User: The site on human C11orf68 mixes methionines and aromatic rings with charged side chains. How can a binder cover the greasy parts while leaving the charges water or a partner?

The target is: EDGFTAEHLAAEAMAADMDPWLVFDARTTPATELDAWLAKYPPSQVTRYGDPGSPNSEPVGWIAVYGQGYSPNSGDVQGLQAAWEALQTSGRPITPGTLRQLAITHHVLSGKWLMHLAPGFKLDHAWAGIARAVVEGQLQVAKVSPRAKEGGRQVICVYTDDFTDRLGVLEADSAIRAAGIKCLLTYKPDVYTYLGIYRANRWHLCPTLYESRFQLGGSARGSRVLDRANNVELT

The starting minibinder, of 105 residues, is: TEDEVRKLFEKLIKLFERAMKRVEELLKKAEEAAKNGDTETAEKYLEEAKWLALKARLIIYILKELAEETGNEEFKRMAEEAKRIIEEAEKRLKEVEEKVKEARS

Predicted structure:
Amino acid sequence: EDGFTAEHLAAEAMAADMDPWLVFDARTTPATELDAWLAKYPPSQVTRYGDPGSPNSEPVGWIAVYGQGYSPNSGDVQGLQAAWEALQTSGRPITPGTLRQLAITHHVLSGKWLMHLAPGFKLDHAWAGIARAVVEGQLQVAKVSPRAKEGGRQVICVYTDDFTDRLGVLEADSAIRAAGIKCLLTYKPDVYTYLGIYRANRWHLCPTLYESRFQLGGSARGSRVLDRANNVELT
Amino acid sequence: TEDEVRKLFEKLIKLFERAMKRVEELLKKAEEAAKNGDTETAEKYLEEAKWLALKARLIIYILKELAEETGNEEFKRMAEEAKRIIEEAEKRLKEVEEKVKEARS
């Protein structure tokens, strides 16, 4: 039977979450050390499983930067998961509104802008710009995947505190664009991640809430942001 | 094929076992830190344990989906065993959380 691609991707993501991370934590590390750290660990050269010739000899799940204001708070994820299990046996329909309400009820409100880039200078430059924005306080938390064995695209995740706060999500988009990032960005609320709901799922839910497209020609924002659920431009 | 699904299922079981081992280690460390009056360190270990337990629960969701989609009774039994293990760990997690809260006050 085919159709297990989402399960394979989920397994890879969970392995990465549990492997060691390389972290620059601005809460405990002076900002003047950031450039040296970025030079030591460019994401295009940090390998997922470690090998000769890379700057890492051990597995690396993620490379991350925490801003000075970072305060981890996942909300009531345990209650969220329990309610999700109950909902699936209740016979009630499961819709995007259902997921939004679960997230609000259990205070699981974080989400992230995602970008995918091929390994190389462009990825490393984009990551460095994002990392600086985090340390400078324009963004709160970001992570980037290390280089896979086959050298496929890598992902940068830039987190926000509340996907229902459109202003906050748009401000993060603007900070990303101010760092010179021109690629497509997609926004995914963490509620989908904590429930194991990926793009190919049996409820036909779409975890992507917003898309951001770079806009040359001088808006202060530098992008157009589309609400995927309502097909409405937010900017 | 069934061989490919079995390999995926076994990979997930190994990830679950790895997560549960770390949860147990972190809970022991949180209890020890709380006994020593270091509630800040105890809370740090507890937060990491909670995060790993959430990941272990996600693994169970996937195991259950695979068991249902394949109709495989062996997979169903293994997923139910994993569920019992995580439920017991979640009970202990709540007990340790209460101990840390009491030590803080």

Advisor: Its first helix runs along the target from Phe4 to Asp19, while its second meets target Met14, Tyr194 and Leu195 and forms salt bridges to Asp17, Glu85 and Arg202. All structures and outcomes here are computed predictions, so real binding may differ. Each variant is built on and compared with the reference, the best design so far.

User: Do Lys11Ala and Trp51Tyr make the association less stable?

Advisor: Yes, it is predicted to be less stable. Binder Ala11 loses the lysine's contact with target Ala11, and Tyr51 hydrogen-bonds to target Asp17, where tryptophan rests in the reference. Binder Leu52 also leaves target Met18. Reduced packing may outweigh the new bond, and neither replacement is kept.

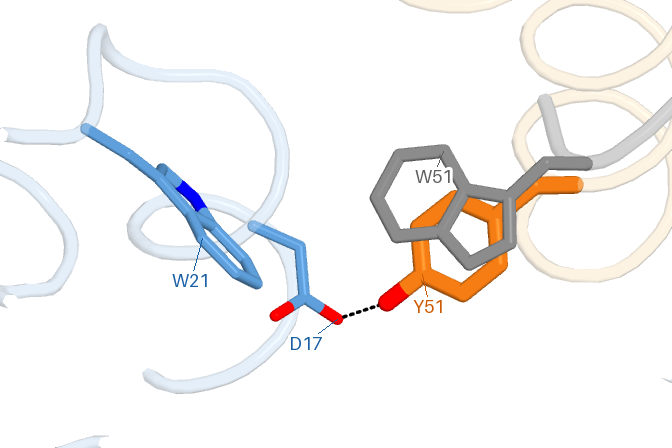
Trp51Tyr is shown near target Asp17 and Trp21, with the old side chain gray, the new one orange and target residues blue. Here and below, any dashes link polar atoms that lie close in one sampled model; the description keeps to bonds found in a majority of the models.

User: What would you expect from Lys50Leu with Trp51Tyr?

Advisor: Expect weaker binding, likely. Leu50 only grazes target Gln78, and Tyr51 retains little of tryptophan's contact with target Asp17. A new salt bridge from binder Glu68 to target Arg202 apparently cannot compensate, so the reference stands.

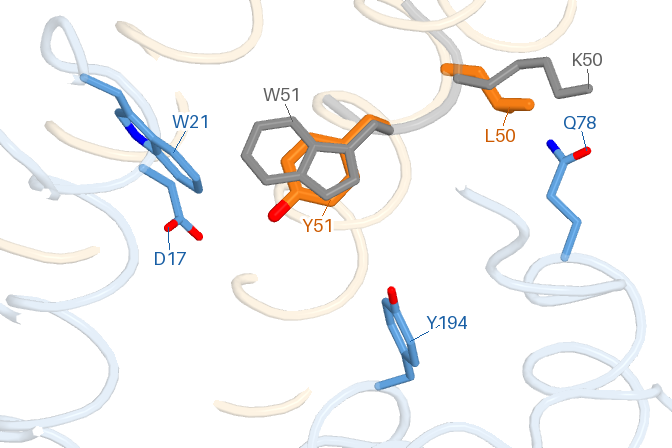
Trp51Tyr and Lys50Leu appear with target Asp17, Trp21, Gln78 and Tyr194.

User: Is Trp51Tyr with Glu90Arg harmful or helpful to the complex?

Advisor: Slightly harmful, in the prediction. Tyr51 hydrogen-bonds to target Asp17 and reaches Tyr194, while position 90, on the binder's third helix, skims target Gln78 either way. Binder Tyr61 loses its packing against target Gln81, which may contribute. Both replacements are dropped.

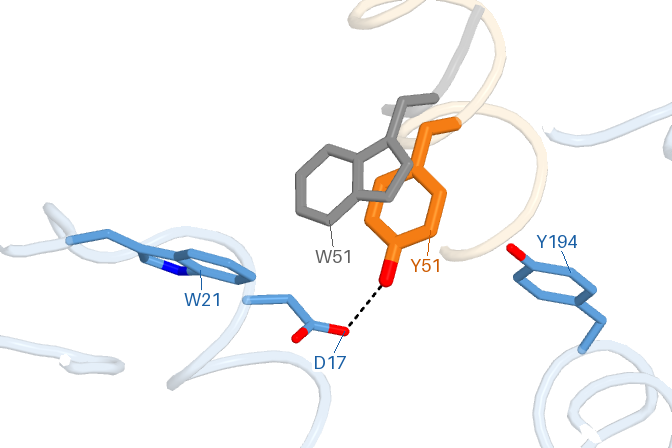
Trp51Tyr is drawn beside target Asp17, Trp21 and Tyr194.

User: Does pairing Trp51Tyr with Tyr61Phe destabilize the association?

Advisor: Yes, the modelled association is less stable. Phe61 still lies against target Gln81, Trp84 and Glu85, but without the hydroxyl it loses hydrogen bonds to the Gln81 backbone and Glu85. Binder Arg57 also loses its salt bridge to that glutamate. These losses plausibly matter, though Tyr51, still against target Asp17, may share the blame. The reference stays.

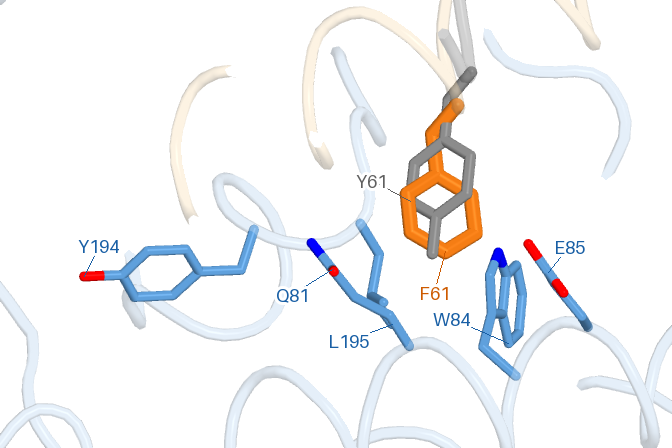
Tyr61Phe sits among target Gln81, Trp84, Glu85, Tyr194 and Leu195.

User: What should I expect from Lys7Glu and Leu58Ile?

Advisor: Expect much stronger binding, probably. In the middle of the second helix, Ile58 keeps leucine's contacts with target Met14 and Tyr194 but gives up Leu195. Binder Leu8, Leu15 and Leu54 gain contacts with target Phe4, Met14 and Gln78, respectively. Isoleucine branches nearer the backbone and may let the helices seat better. Binder position 7 has no lasting target contact either way, but its charge reversal could also contribute. This variant becomes the reference.

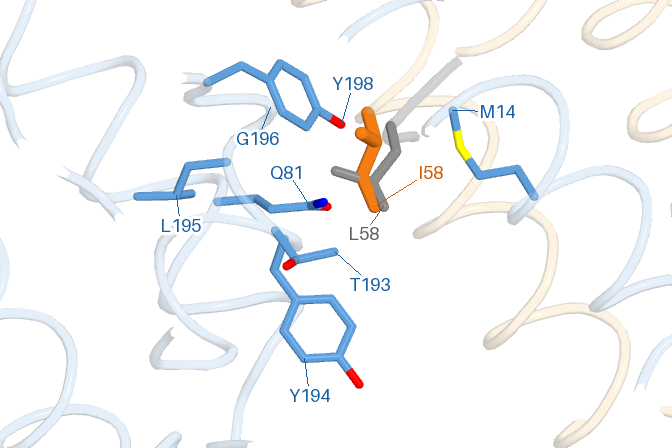
Leu58Ile is shown with target residues including Met14, Tyr194, Leu195 and Tyr198.

User: Are Leu54Ile and Glu90Lys harmful or helpful?

Advisor: Neither; they are predicted to be roughly neutral. Ile54 covers target Val77 and Gln78 as leucine does and keeps a backbone hydrogen bond with Gln81. Binder position 90 stays off the interface. Neither is adopted here.

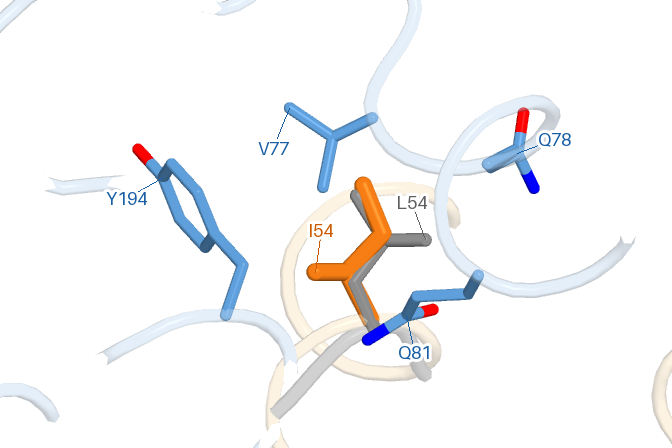
Leu54Ile faces target Val77, Gln78, Gln81 and Tyr194.

User: Do Leu54Ala, Ile59Tyr, Ile62Val and Glu69Val make the complex less stable?

Advisor: Yes, computed stability falls. Ala54 trades target Gln78 for Tyr194, while Val62 loses target Tyr198 and hardly reaches Glu7. Tyr59 adds target Met18 and Val69 meets target Phe4, but binder Leu8, Lys11 and Leu15 each lose a contact. Shorter side chains at 54 and 62 may loosen the fit, though no single cause is isolated. The reference holds.

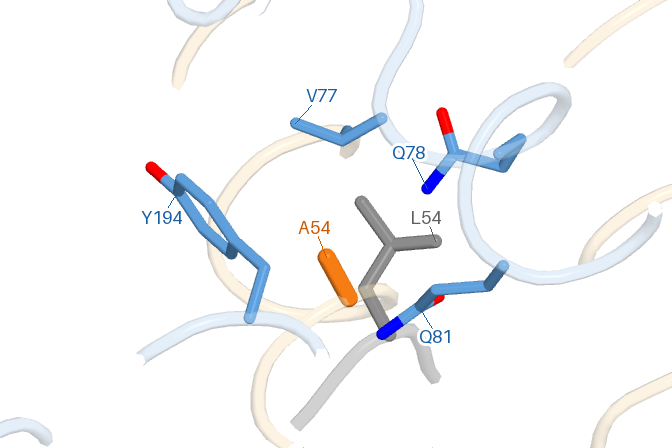
Leu54Ala is drawn with target Val77, Gln78, Gln81 and Tyr194.

User: What would you expect with Glu7Lys, Trp51Met and Ile58Leu?

Advisor: Expect much weaker binding, likely. Leu58 touches target Leu195 instead of Met14 and Tyr194, and binder Leu15 also loses target Met14. Met51 lies against target Ser74, Val77 and Tyr194 rather than Asp17. Undoing the earlier pair probably costs much of this, although methionine's share is unknown. The reference keeps Glu7, Trp51 and Ile58.

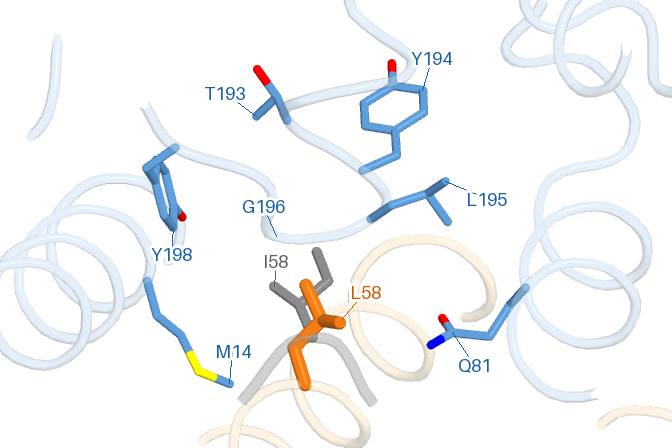
Ile58Leu appears with target residues including Met14, Tyr194 and Leu195.

User: Do Ala19Met, Leu54Ile, Glu69Ala and Glu90Leu harm or help?

Advisor: They help slightly, by prediction. On the first helix, Met19 settles against target Met18, which alanine scarcely reaches; binder Arg22 joins it there as Leu15 withdraws. Ile54 adds packing against target Gln81, while Ala69 and Leu90 make no lasting target contact. Better cover for the greasy methionine is a plausible reason. All four replacements enter the reference.

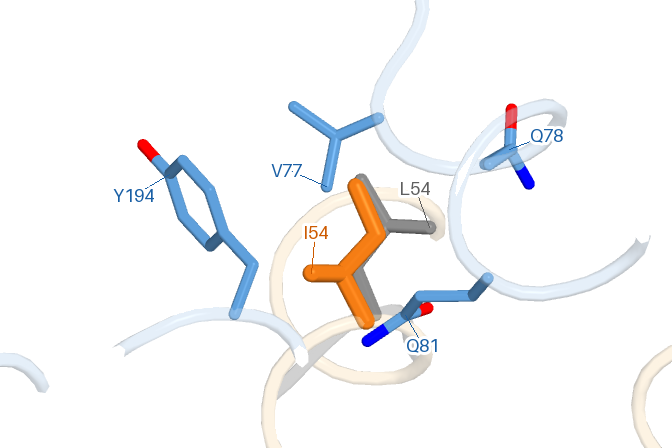
Leu54Ile is shown beside target Val77, Gln78, Gln81 and Tyr194.

User: Do Ala56Val, Lys64Glu and Arg92Glu lower the stability of the association?

Advisor: No, predicted stability is about the same. Binder positions 56 and 92 remain off the interface. Glu64 brushes target Arg202, which binder Glu65 and Glu68 engage further, but binder Arg22 and Leu52 lose interactions with target Met18. Gains and losses may cancel, and the reference is unchanged.

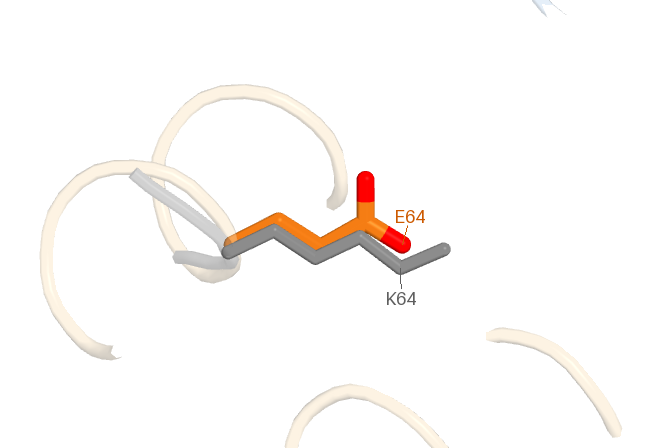
Lys64Glu is shown with no target residue near enough to draw.

User: What would Ala69Gln and Arg92Glu do against the target?

Advisor: Expect roughly unchanged binding. The longer Gln69 just reaches target Phe4 and Ala200, perhaps too lightly to matter, and binder position 92 still has no target partner. Neither is carried forward.

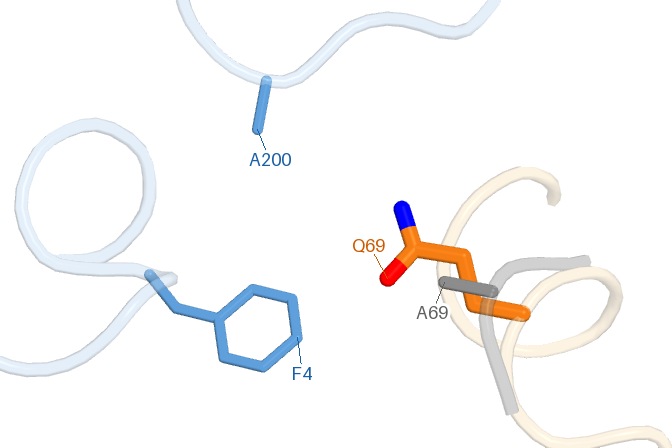
Ala69Gln appears near target Phe4 and Ala200.

User: Is combining Lys64Glu, Leu66Met and Ala69Gln harmful or helpful?

Advisor: Neither; the computed effect is roughly neutral. Glu64 gains a backbone hydrogen bond with target Arg202, and Met66 takes over leucine's contact with target Phe4. Gln69 meets that ring too and bonds to the backbone of target Ala200. Binder Leu12, Lys50 and Ile59 lose contacts, possibly offsetting this, so the reference remains.

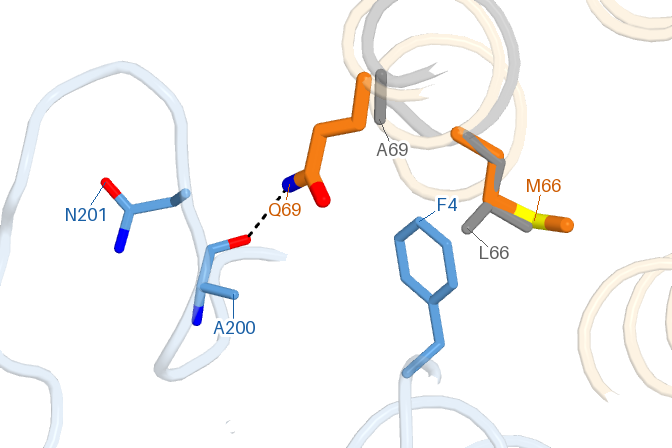
Ala69Gln and Leu66Met are drawn with target Phe4, Ala200 and Asn201.

User: Does Ile59Gly make the association less stable?

Advisor: No, modelled stability is about the same. Glycine gives up most of isoleucine's contact with target Met14 and generally suits helices poorly, so the contacts do not explain this tolerance. Perhaps other binder residues cover that methionine well enough. The reference retains Ile59.

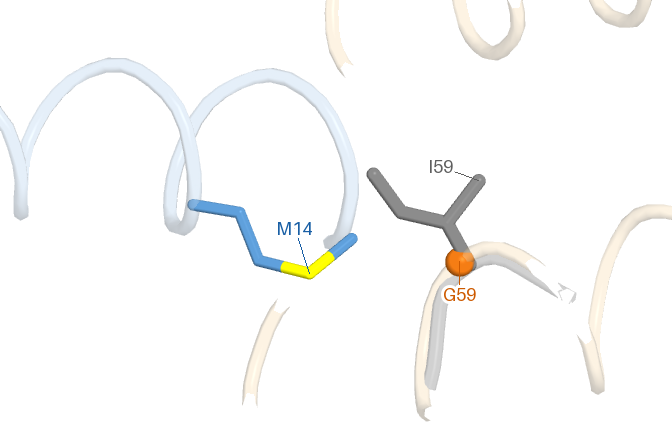
Ile59Gly is shown next to target Met14.

User: What would you expect from Lys64Glu, Leu66Met and Ala82Leu?

Advisor: Expect slightly stronger binding, probably. Unlike the lysine, Glu64 makes a backbone hydrogen bond with target Arg202, and binder Glu65 and Glu68 gain contacts there. Met66 stays against target Phe4, and Leu82, on the third helix, has no lasting target contact. An acidic patch should suit arginine, but the other Glu64 variants are neutral, including the one with Met66, so the gain seems to depend on the combination. All three are kept.

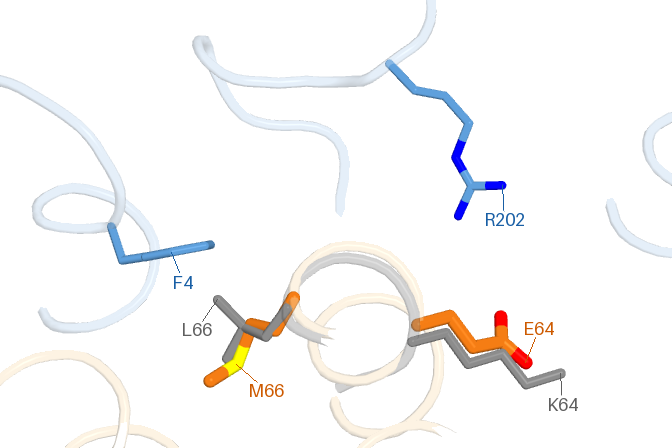
Leu66Met and Lys64Glu appear with target Phe4 and Arg202.

User: Which design is best overall?

Advisor: This last variant, predicted to be far better than the start. It carries Lys7Glu, Ala19Met, Leu54Ile, Leu58Ile, Lys64Glu, Leu66Met, Glu69Ala, Ala82Leu and Glu90Leu.

Its sequence is: TEDEVRELFEKLIKLFERMMKRVEELLKKAEEAAKNGDTETAEKYLEEAKWLAIKARIIIYILEEMAEATGNEEFKRMAEELKRIIEEALKRLKEVEEKVKEARS

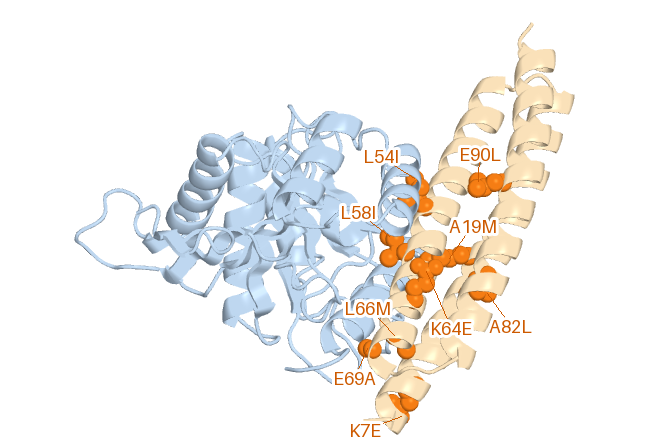
The whole final complex shows the target in pale blue, the binder in pale orange and side chains that differ from the start as orange spheres.

User: What does this target want from a binder?

Advisor: The predictions favor a closely fitted hydrophobic center. Binder Ile58 lies against target Met14 and Tyr194, and arrives with binder Glu7 in the largest gain. Nonpolar side chains at binder 5, 8 and 66 cover target Phe4, those at 15 and 19 cover the stretch around target Met14 and Met18, and either leucine or isoleucine at 54 suits target Val77.

Around that center they favor matched polar groups: binder Tyr61 bonding to target Gln81 and Glu85, binder Lys11, Arg18, Lys55 and Arg57 opposite target Glu12, Asp19, Asp17 and Glu85, and glutamates around target Arg202.

They disfavor variants that replace binder Trp51, restore Lys7 and Leu58, remove the Tyr61 hydroxyl, or shorten positions 11, 54 or 62, although each of these warnings rests on replacements made in combination.